Binder design against a putative quinol monooxygenase from Kiloniellaceae

Target sequence: MLWISAGIEVQDHAEIERARTELEKLVAATQHEPDCFKFEILQNIEKPQCFTLWECWADADALKAHFETTHTKAYLALGLTEVNYIERLESCAGGAMEQAA

Starting minibinder: MKRLTKKQKQELQETYNDNKDTMISAVKYAIAEGYSSDKDLKSIVRFQFAEFQGGKIKYEPEQEEEVQKFLDKKEKLLIKEAREEFKRENQ

Here is the predicted structure of the unmutated complex.
């Protein structure tokens, strides 16, 4: 499983509300991708132009397939956000099984 | 400003090569939707490349300018190729 934390930033502050709306559409559409296990957006409280994408994919091929979808291409074409950082993450050992009870 | 090592350049090139078709597809989609400025198209490529590259290789802060030079060059080549493909397909 591939976990991603992506920090993205709205470039034109006049577009923050639009970007939030378009990101919500992206999140909703992304839930239908078969190899997407998590795709959420979180808005920074102190810097509302900044969002975190919280993602979990089956593997790197699933992430590549995500960028081939129409809903992702449509979002990117709007040019609303740029990436500040990407973190590729793995689960800590034993946590998921121990806490499922 | 530090230069990129041979290994760092190789890893950037591999990421570009492995994901080139996906990035071209997104650029062609944007052109079809009426987004044709180089600024708009570069933004699409940069976003995708950041997602594909992120965290794979560490760069020193002093190397950031050289990373941007690499990205700028590859973005120009990729956008040119995508425009040519779009034109051919829509003749």
């Amino acid at each position: 499983m591939l976990w991603i934390s992506a920090g993205i930033e709205v470039q034109d502050h006049a577009e923050i509300e639009r970007a939030r709306t378009e990101l919500e559409k992206l999140v909703a559409a992304t839930q239908h991708e078969p190899d997407c296990f998590k795709f959420e957006i979180l808005q920074n409280i102190e810097k509302p132009q900044c969002f975190t994408l919280w993602e979990c994919w089956a593997d790197a091929d699933a992430l590549k397939a995500h960028f081939e979808t129409t809903h992702t291409k449509a979002y990117l074409a709007l040019g609303l956000t740029e990436v500040n950082y990407i973190e590729r993450l793995e689960s800590c050992a034993g946590g998921a099984m121990e806490q499922a009870a | 400003m530090k230069r990129l090592t041979k290994k760092q350049k190789q890893e950037l090139q591999e990421t570009y090569n492995d994901n080139k078709d996906t990035m071209i597809s997104a650029v062609k989609y944007a052109i079809a939707e009426g987004y044709s400025s180089d600024k708009d198209l570069k933004s699409i490529v940069r976003f995708q490349f950041a997602e594909f590259q992120g965290g794979k290789i560490k760069y020193e802060p002093e190397q950031e300018e050289e990373v941007q030079k690499f990205l700028d060059k590859k973005e120009k080549l990729l956008i040119k190729e995508a425009r040519e493909e779009f034109k051919r397909e829509n003749q």

The structures and binding effects described here, however plausible, are computed predictions and not measurements.

Mutant 1. Replacing binder Ala30 with Phe and Ala50 with Val produces far looser predicted binding than the starting design, which remains the current lead. Ala30, in the binder's first helix, rests against target Ala77, and Ala50, in the second, rests against target Val83. The mutant has no reliable docked structure. Larger side chains may not fit these close approaches, but neither replacement can be blamed individually.

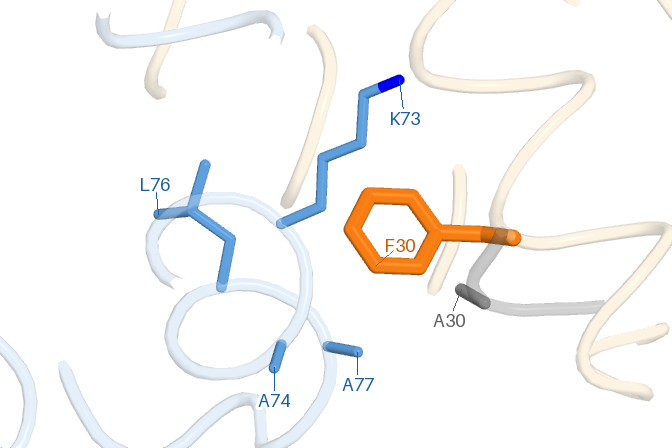
Ala30 to Phe near target Lys73, Ala74, Leu76 and Ala77, with the old side chain gray, the new one orange and target residues blue. The close-ups each come from a single predicted structure, whose polar contacts are dashed; the description keeps to bonds found in a majority of the models.

Mutant 2. Following Ala26 to Tyr and Tyr29 to Leu, the binder is predicted to bind much more weakly. In the lead's first helix, Ala26 only grazes target Lys73, while Tyr29 lies across target Thr70, Lys73, Ala74 and Ala77. The mutant cannot be placed with confidence. Crowding at position 26 and loss of the broad ring at 29 are both possible causes.

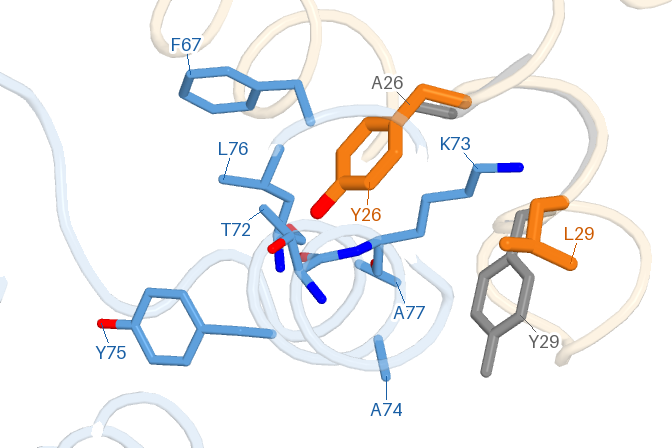
Ala26 to Tyr and Tyr29 to Leu, overlaid on the earlier pose near target Phe67, Lys73, Ala74, Leu76 and Ala77.

Mutant 3. For Tyr35 to Arg, predicted affinity is about level with the current lead, and the replacement is not kept. In this binder loop, Tyr packs against target Ala77 and Leu78, whereas Arg hydrogen-bonds to their backbone. Binder Ile44 loses target Ala77, and binder Ala50 loses target Val83. The new polar contacts may offset the lost packing, since Arg suits the free carbonyls typical of a helix end.

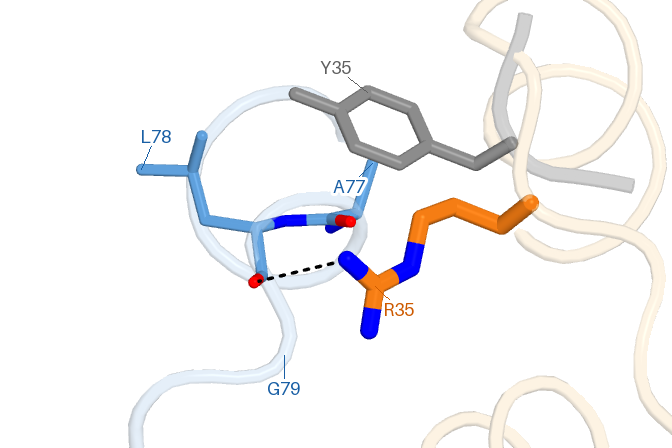
Tyr35 to Arg beside target Ala77, Leu78 and Gly79.

Mutant 4. The pair Ile44 to Leu and Glu51 to Ile, both in the binder's second helix, roughly matches the current lead in predicted binding and is not adopted. Leu44 keeps target Leu76 but gives up Ala77. Ile51 removes a negative charge near target Glu55, keeps the contacts with target Phe67, Ile86 and Arg88, and adds Val83. Binder Phe47 gains target Glu82, while binder Thr22 loses target Lys64. Gains and losses may cancel, or both replacements may be neutral.

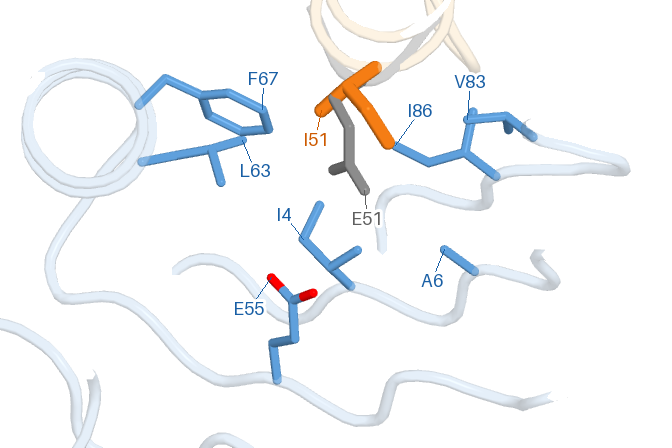
Glu51 to Ile among target Ile4, Ala6, Glu55, Leu63, Phe67, Val83 and Ile86.

Mutant 5. Phe52 to Tyr likely disfavors complex formation by a wide margin. This second-helix residue keeps its packing against target Phe67 and its backbone hydrogen bond to target Arg88, but loses target Lys64. Binder Asp21 gains a salt bridge to that lysine, and binder Ser25 a hydrogen bond to target Glu68. The added hydroxyl may be awkward in a snug nonpolar site, though the contacts hardly explain so large a drop.

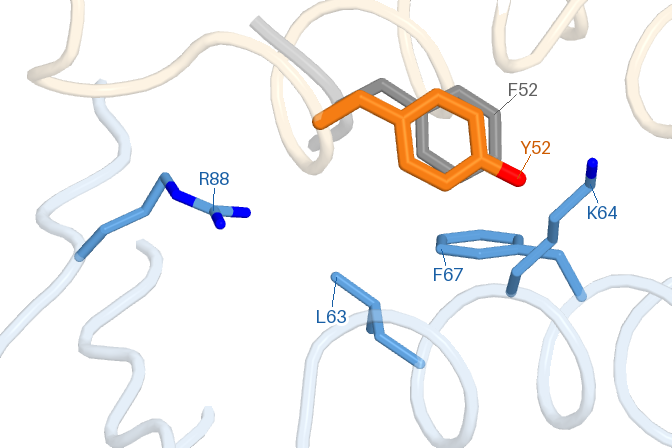
Phe52 to Tyr beside target Leu63, Lys64, Phe67 and Arg88.

Mutant 6. Compared with the current lead, Tyr29 to Trp gives much looser predicted binding. No dependable complex emerges to replace the one in which Tyr covers the target helix from Thr70 to Ala77. An aromatic ring alone seems insufficient here, perhaps because the wider indole does not match the shape of that surface.

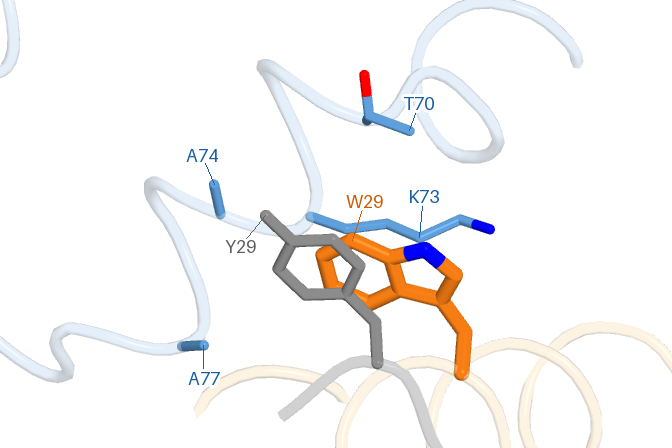
Tyr29 to Trp against target Thr70, Lys73, Ala74 and Ala77.

Mutant 7. After Ala26 to Asn, the binder is expected to bind more weakly. Where Ala scarcely reaches target Lys73, Asn packs against it and hydrogen-bonds to the backbone of target Phe67. However, binder Lys56 loses both its packing and its like-charge approach to target Arg88. Burying a larger, polar group between the helices may cost more than the new bond returns.

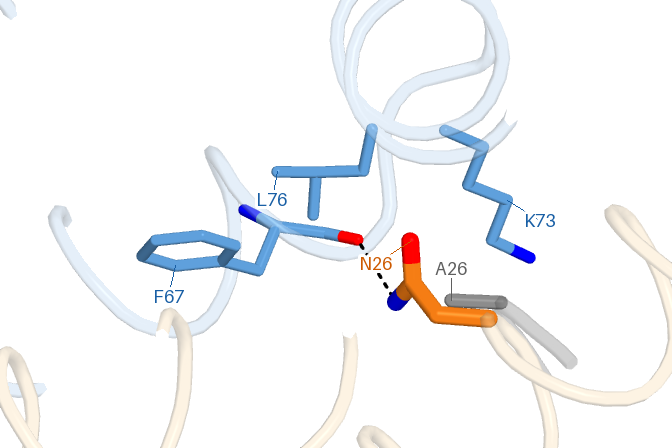
Ala26 to Asn near target Phe67, Lys73 and Leu76.

Mutant 8. With Ala30 to Val, computed affinity declines sharply from the current lead. Val still touches target Ala77, but the surrounding contacts shift. Binder Glu33, Ala50 and Glu51 gain target Ala77, Ile86 and Ile4, respectively, while binder Ile44, Gln48 and Ala50 lose target Ala77, Leu76 and Val83. Even modest extra bulk appears to reseat the binder, which is consistent with the Phe30 in mutant 1.

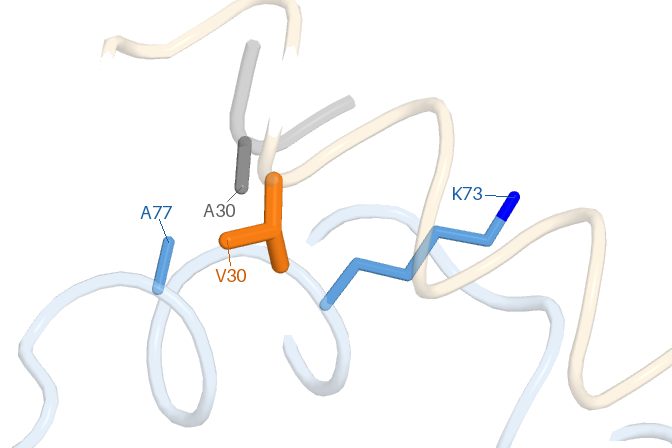
Ala30 to Val beside target Lys73 and Ala77.

Mutant 9. Tyr29 to Gln falls far short of the current lead in predicted binding. The mutant's placement is too uncertain to assign contacts. A flexible amide presumably cannot replace the flat ring lying over target Thr70, Lys73, Ala74 and Ala77. Taken with the Trp and Leu mutants, this suggests a need for Tyr's particular size and shape.

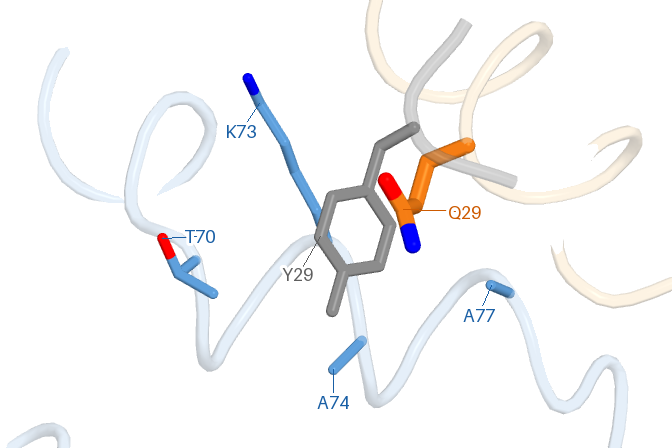
Tyr29 to Gln against target Thr70, Lys73, Ala74 and Ala77.

Mutant 10. Phe47 to Met is predicted to strongly disfavor complex formation. From the binder's second helix, Phe fills a largely nonpolar site formed by target Ile8, Phe67, Leu76, Thr81 and Val83. Met keeps Leu76, Thr81 and Val83 and adds target Glu82, but no longer reaches Ile8 or Phe67. The slimmer chain probably fits the site less well and forfeits ring-to-ring packing.

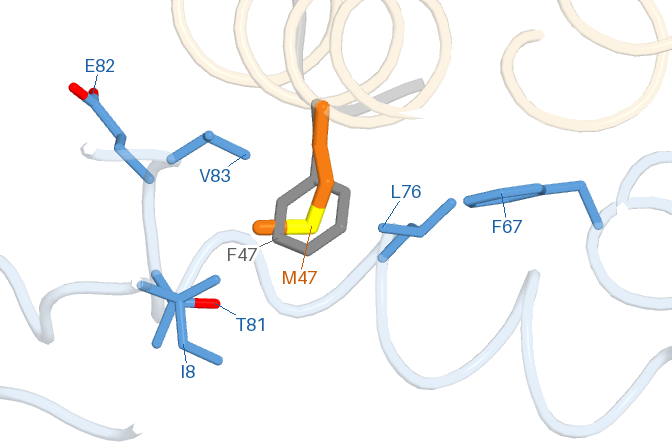
Phe47 to Met among target Ile8, Phe67, Leu76, Thr81, Glu82 and Val83.

Mutant 11. Changing binder Asn19 to Asp produces far looser modelled binding than the current lead. This first-helix Asn makes only glancing contact with target Lys64, and the mutant yields no trustworthy complex. An acid near a lysine might seem attractive, so the contacts do not explain the result. The neutral amide may matter to the binder's own fold.

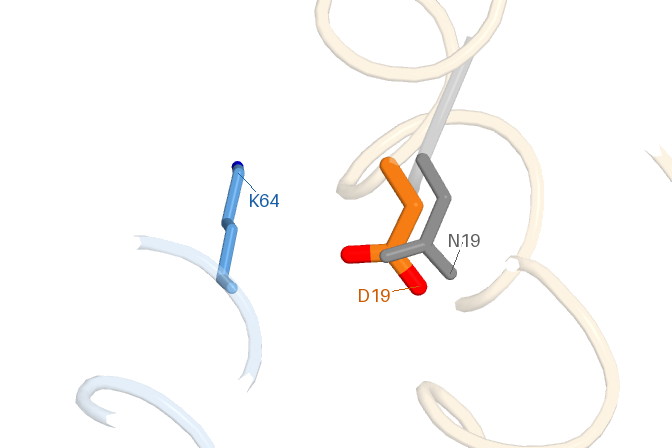
Asn19 to Asp near target Lys64.

Mutant 12. Following Gly54 to Trp, the binder is predicted to hold the target much more weakly. Gly54, in the loop after the second helix, makes a backbone hydrogen bond to target Arg88. Trp trades that bond for packing against target Leu2 and Arg88. Binder Glu51 also loses its backbone bond to Arg88, and binder Ala50 loses target Val83. The loop may depend on a backbone conformation that glycine adopts most easily.

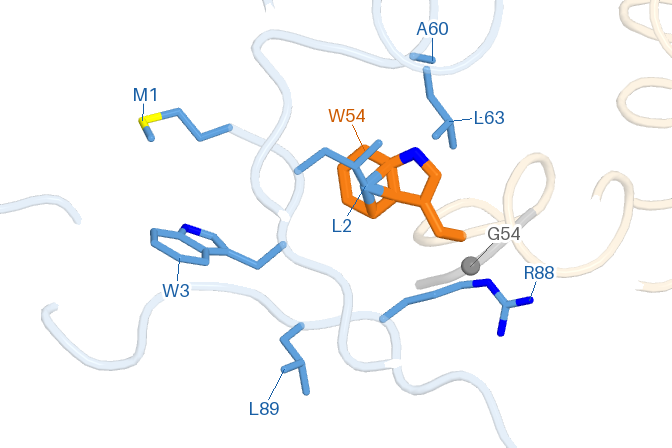
Gly54 to Trp near target Leu2, Trp3, Leu63 and Arg88, with the old binder overlaid on the new pose.

Mutant 13. For Phe47 to Trp with Gly54 to Asp, predicted affinity drops far below the current lead. Trp47 keeps all of Phe's partners and adds target Tyr75, but Asp54 has only marginal contact with target Arg88 in place of the backbone bond. Binder Ala50 gains a backbone bond to Arg88 and binder Phe52 loses one. Binder Ile44 and Ala50 also lose target Ala77 and Val83. Losing the glycine could suffice, as in mutant 12, so the effect of Trp47 is unresolved.

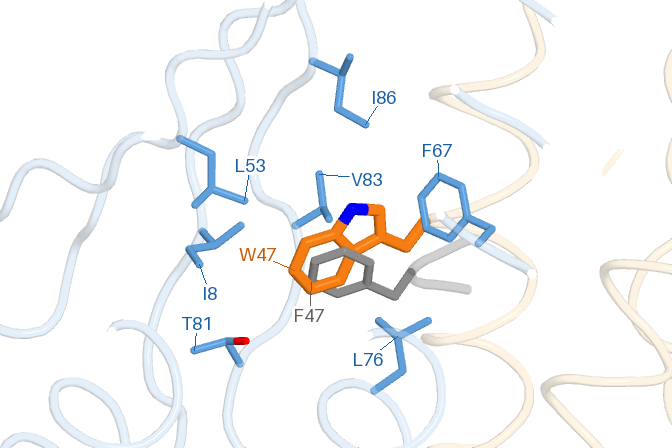
Phe47 to Trp among target Ile8, Leu53, Phe67, Leu76, Thr81, Val83 and Ile86.

Mutant 14. The combination of Phe52 to Leu and Lys56 to Glu greatly underperforms the current lead in predicted binding. Leu52 keeps target Lys64 and Phe67 and adds Leu63, but loses the backbone bond to target Arg88. In the binder loop, Glu56 still packs against Arg88 and turns a like-charge approach into a salt bridge. That seemingly helpful pairing does not rescue the mutant. Loss of Phe52's exact fit may be responsible, though neither replacement is isolated.

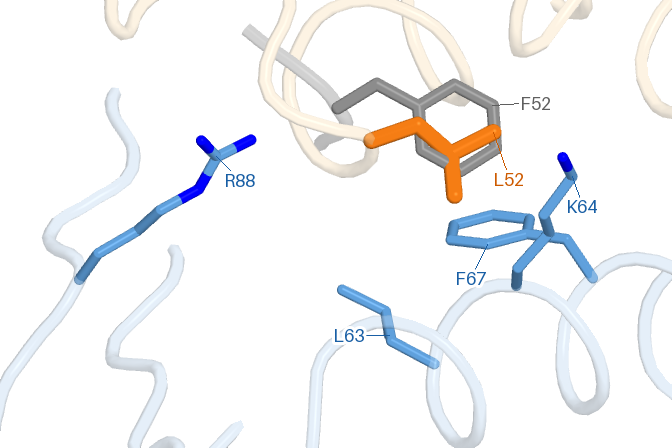
Phe52 to Leu beside target Leu63, Lys64, Phe67 and Arg88.

Mutant 15. Ala26 to Ile together with Phe52 to Leu likely disfavors complex formation heavily. No convincing bound arrangement is found. Ile adds bulk where the lead's Ala just brushes target Lys73, and Leu removes the ring that lies against target Lys64 and Phe67. Earlier mutants cast suspicion on both positions, and either could account for the decline.

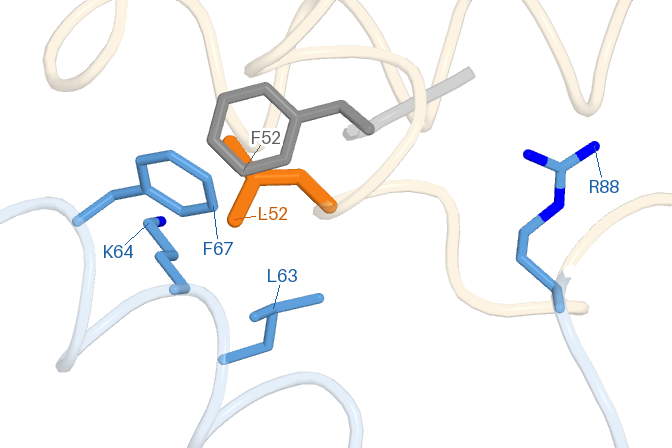
Phe52 to Leu, paired here with Ala26 to Ile, shown near target Leu63, Lys64, Phe67 and Arg88.

Mutant 16. Relative to the current lead, Glu51 to Tyr produces tighter predicted binding, and this mutant becomes the lead. Glu packs against target Phe67 and Ile86 but brings its charge close to target Glu55. Tyr keeps that packing and the backbone bond to target Arg88, extends to target Ile4, Ala6, Leu63 and Val83, and hydrogen-bonds to Glu55. Binder Phe47 also gains target Glu82. Ile51 removed the charge without a net gain in mutant 4, albeit alongside another replacement, so Tyr's reach and hydroxyl probably both contribute.

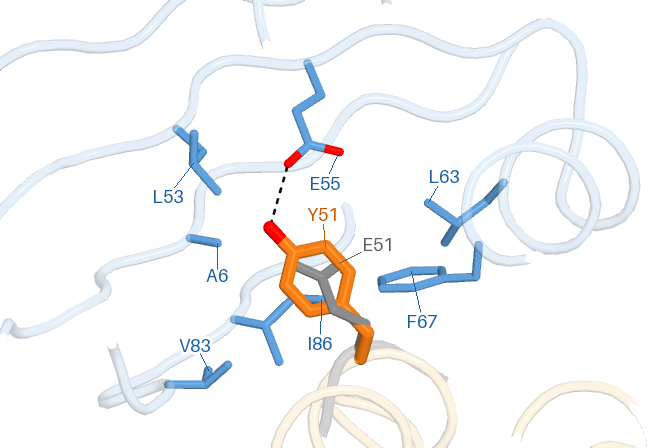
Glu51 to Tyr among target Ala6, Leu53, Glu55, Leu63, Phe67, Val83 and Ile86.

Mutant 17. After Asn19 to Arg and Tyr51 to Asp, the binder is expected to bind far more weakly than the current lead, which keeps Tyr51. The complex is no longer modelled reliably. Asp would vacate the ring's pocket and restore an acid near target Glu55, while Arg would put a positive charge near target Lys64. Either could hurt, and mutant 11 already suggests that position 19 is sensitive.

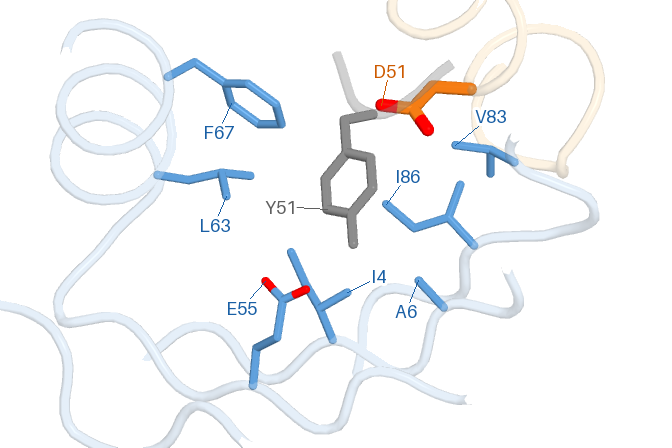
Tyr51 to Asp, overlaid on the earlier pose among target Ile4, Ala6, Glu55, Leu63, Phe67, Val83 and Ile86.

Mutant 18. With Gln53 to Phe and Leu71 to Tyr, predicted affinity improves over the current lead, and both replacements are kept. Neither original residue has a persistent target contact. Phe53, ending the binder's second helix, only skims target Arg88, and Tyr71, in the third helix, stays clear of the target. Binder Phe52 gains packing against target Lys64 relative to the lead, while binder Phe47 loses target Glu82. These contacts do not explain the gain. The pair may steady the binder's fold, but their separate contributions are unknown.

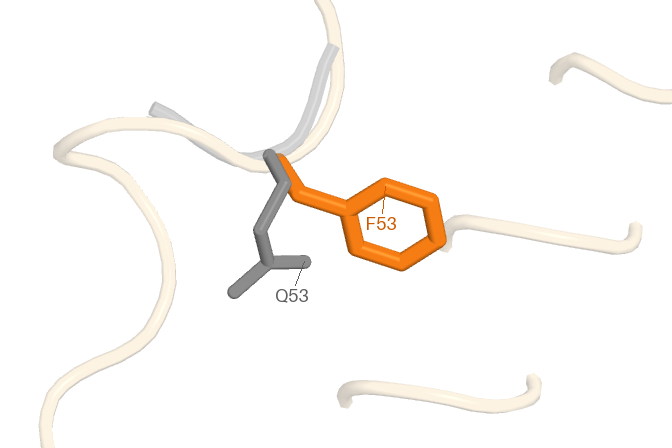
Gln53 to Phe, with no target residue close enough to be drawn.

The best design overall is mutant 18, which carries Glu51 to Tyr, Gln53 to Phe and Leu71 to Tyr. It is predicted to bind far better than the starting design, with a confidently modelled interface.

Final sequence: MKRLTKKQKQELQETYNDNKDTMISAVKYAIAEGYSSDKDLKSIVRFQFAYFFGGKIKYEPEQEEEVQKFYDKKEKLLIKEAREEFKRENQ

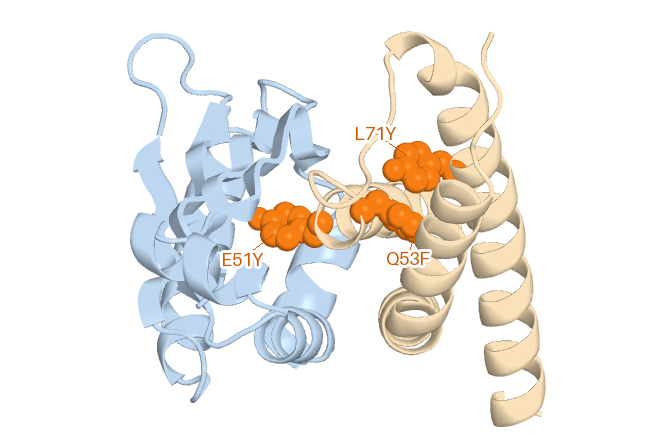
The whole final complex, with the target pale blue, the binder pale orange and the side chains that differ from the start as orange spheres.

The predictions favor a binder that sets aromatic side chains around target Phe67. Binder Phe47 fills the site bounded by target Ile8, Leu76 and Val83, and binder Phe52 lies against target Lys64 and Phe67. Binder Tyr51 reaches the target's strands at Ile4, Ala6, Val83 and Ile86 while hydrogen-bonding to Glu55. Along the target helix at Thr70, Lys73 and Ala74, the preferred side chain at binder position 29 is Tyr.

Around these rings, the predictions favor Ala at binder positions 26 and 30, Asn at 19, and Gly at 54, whose backbone joins that of Tyr51 in bonding to target Arg88. Binder Asp18, Thr22 and Ser25 supply hydrogen bonds to target Lys64, Glu68 and Lys73, and binder Ile44, Gln48 and Ala50 add packing, though not all of these are tested. Position 35 accepts either Tyr or Arg, and Phe53 and Tyr71 are favored as a pair.

The predictions argue against added bulk at 26, 30 or 54, an acid facing target Glu55, and even conservative swaps at 29, 47 or 52. A new hydrogen bond or salt bridge is not enough to justify a replacement, since several mutants gain one and are still predicted to bind more weakly.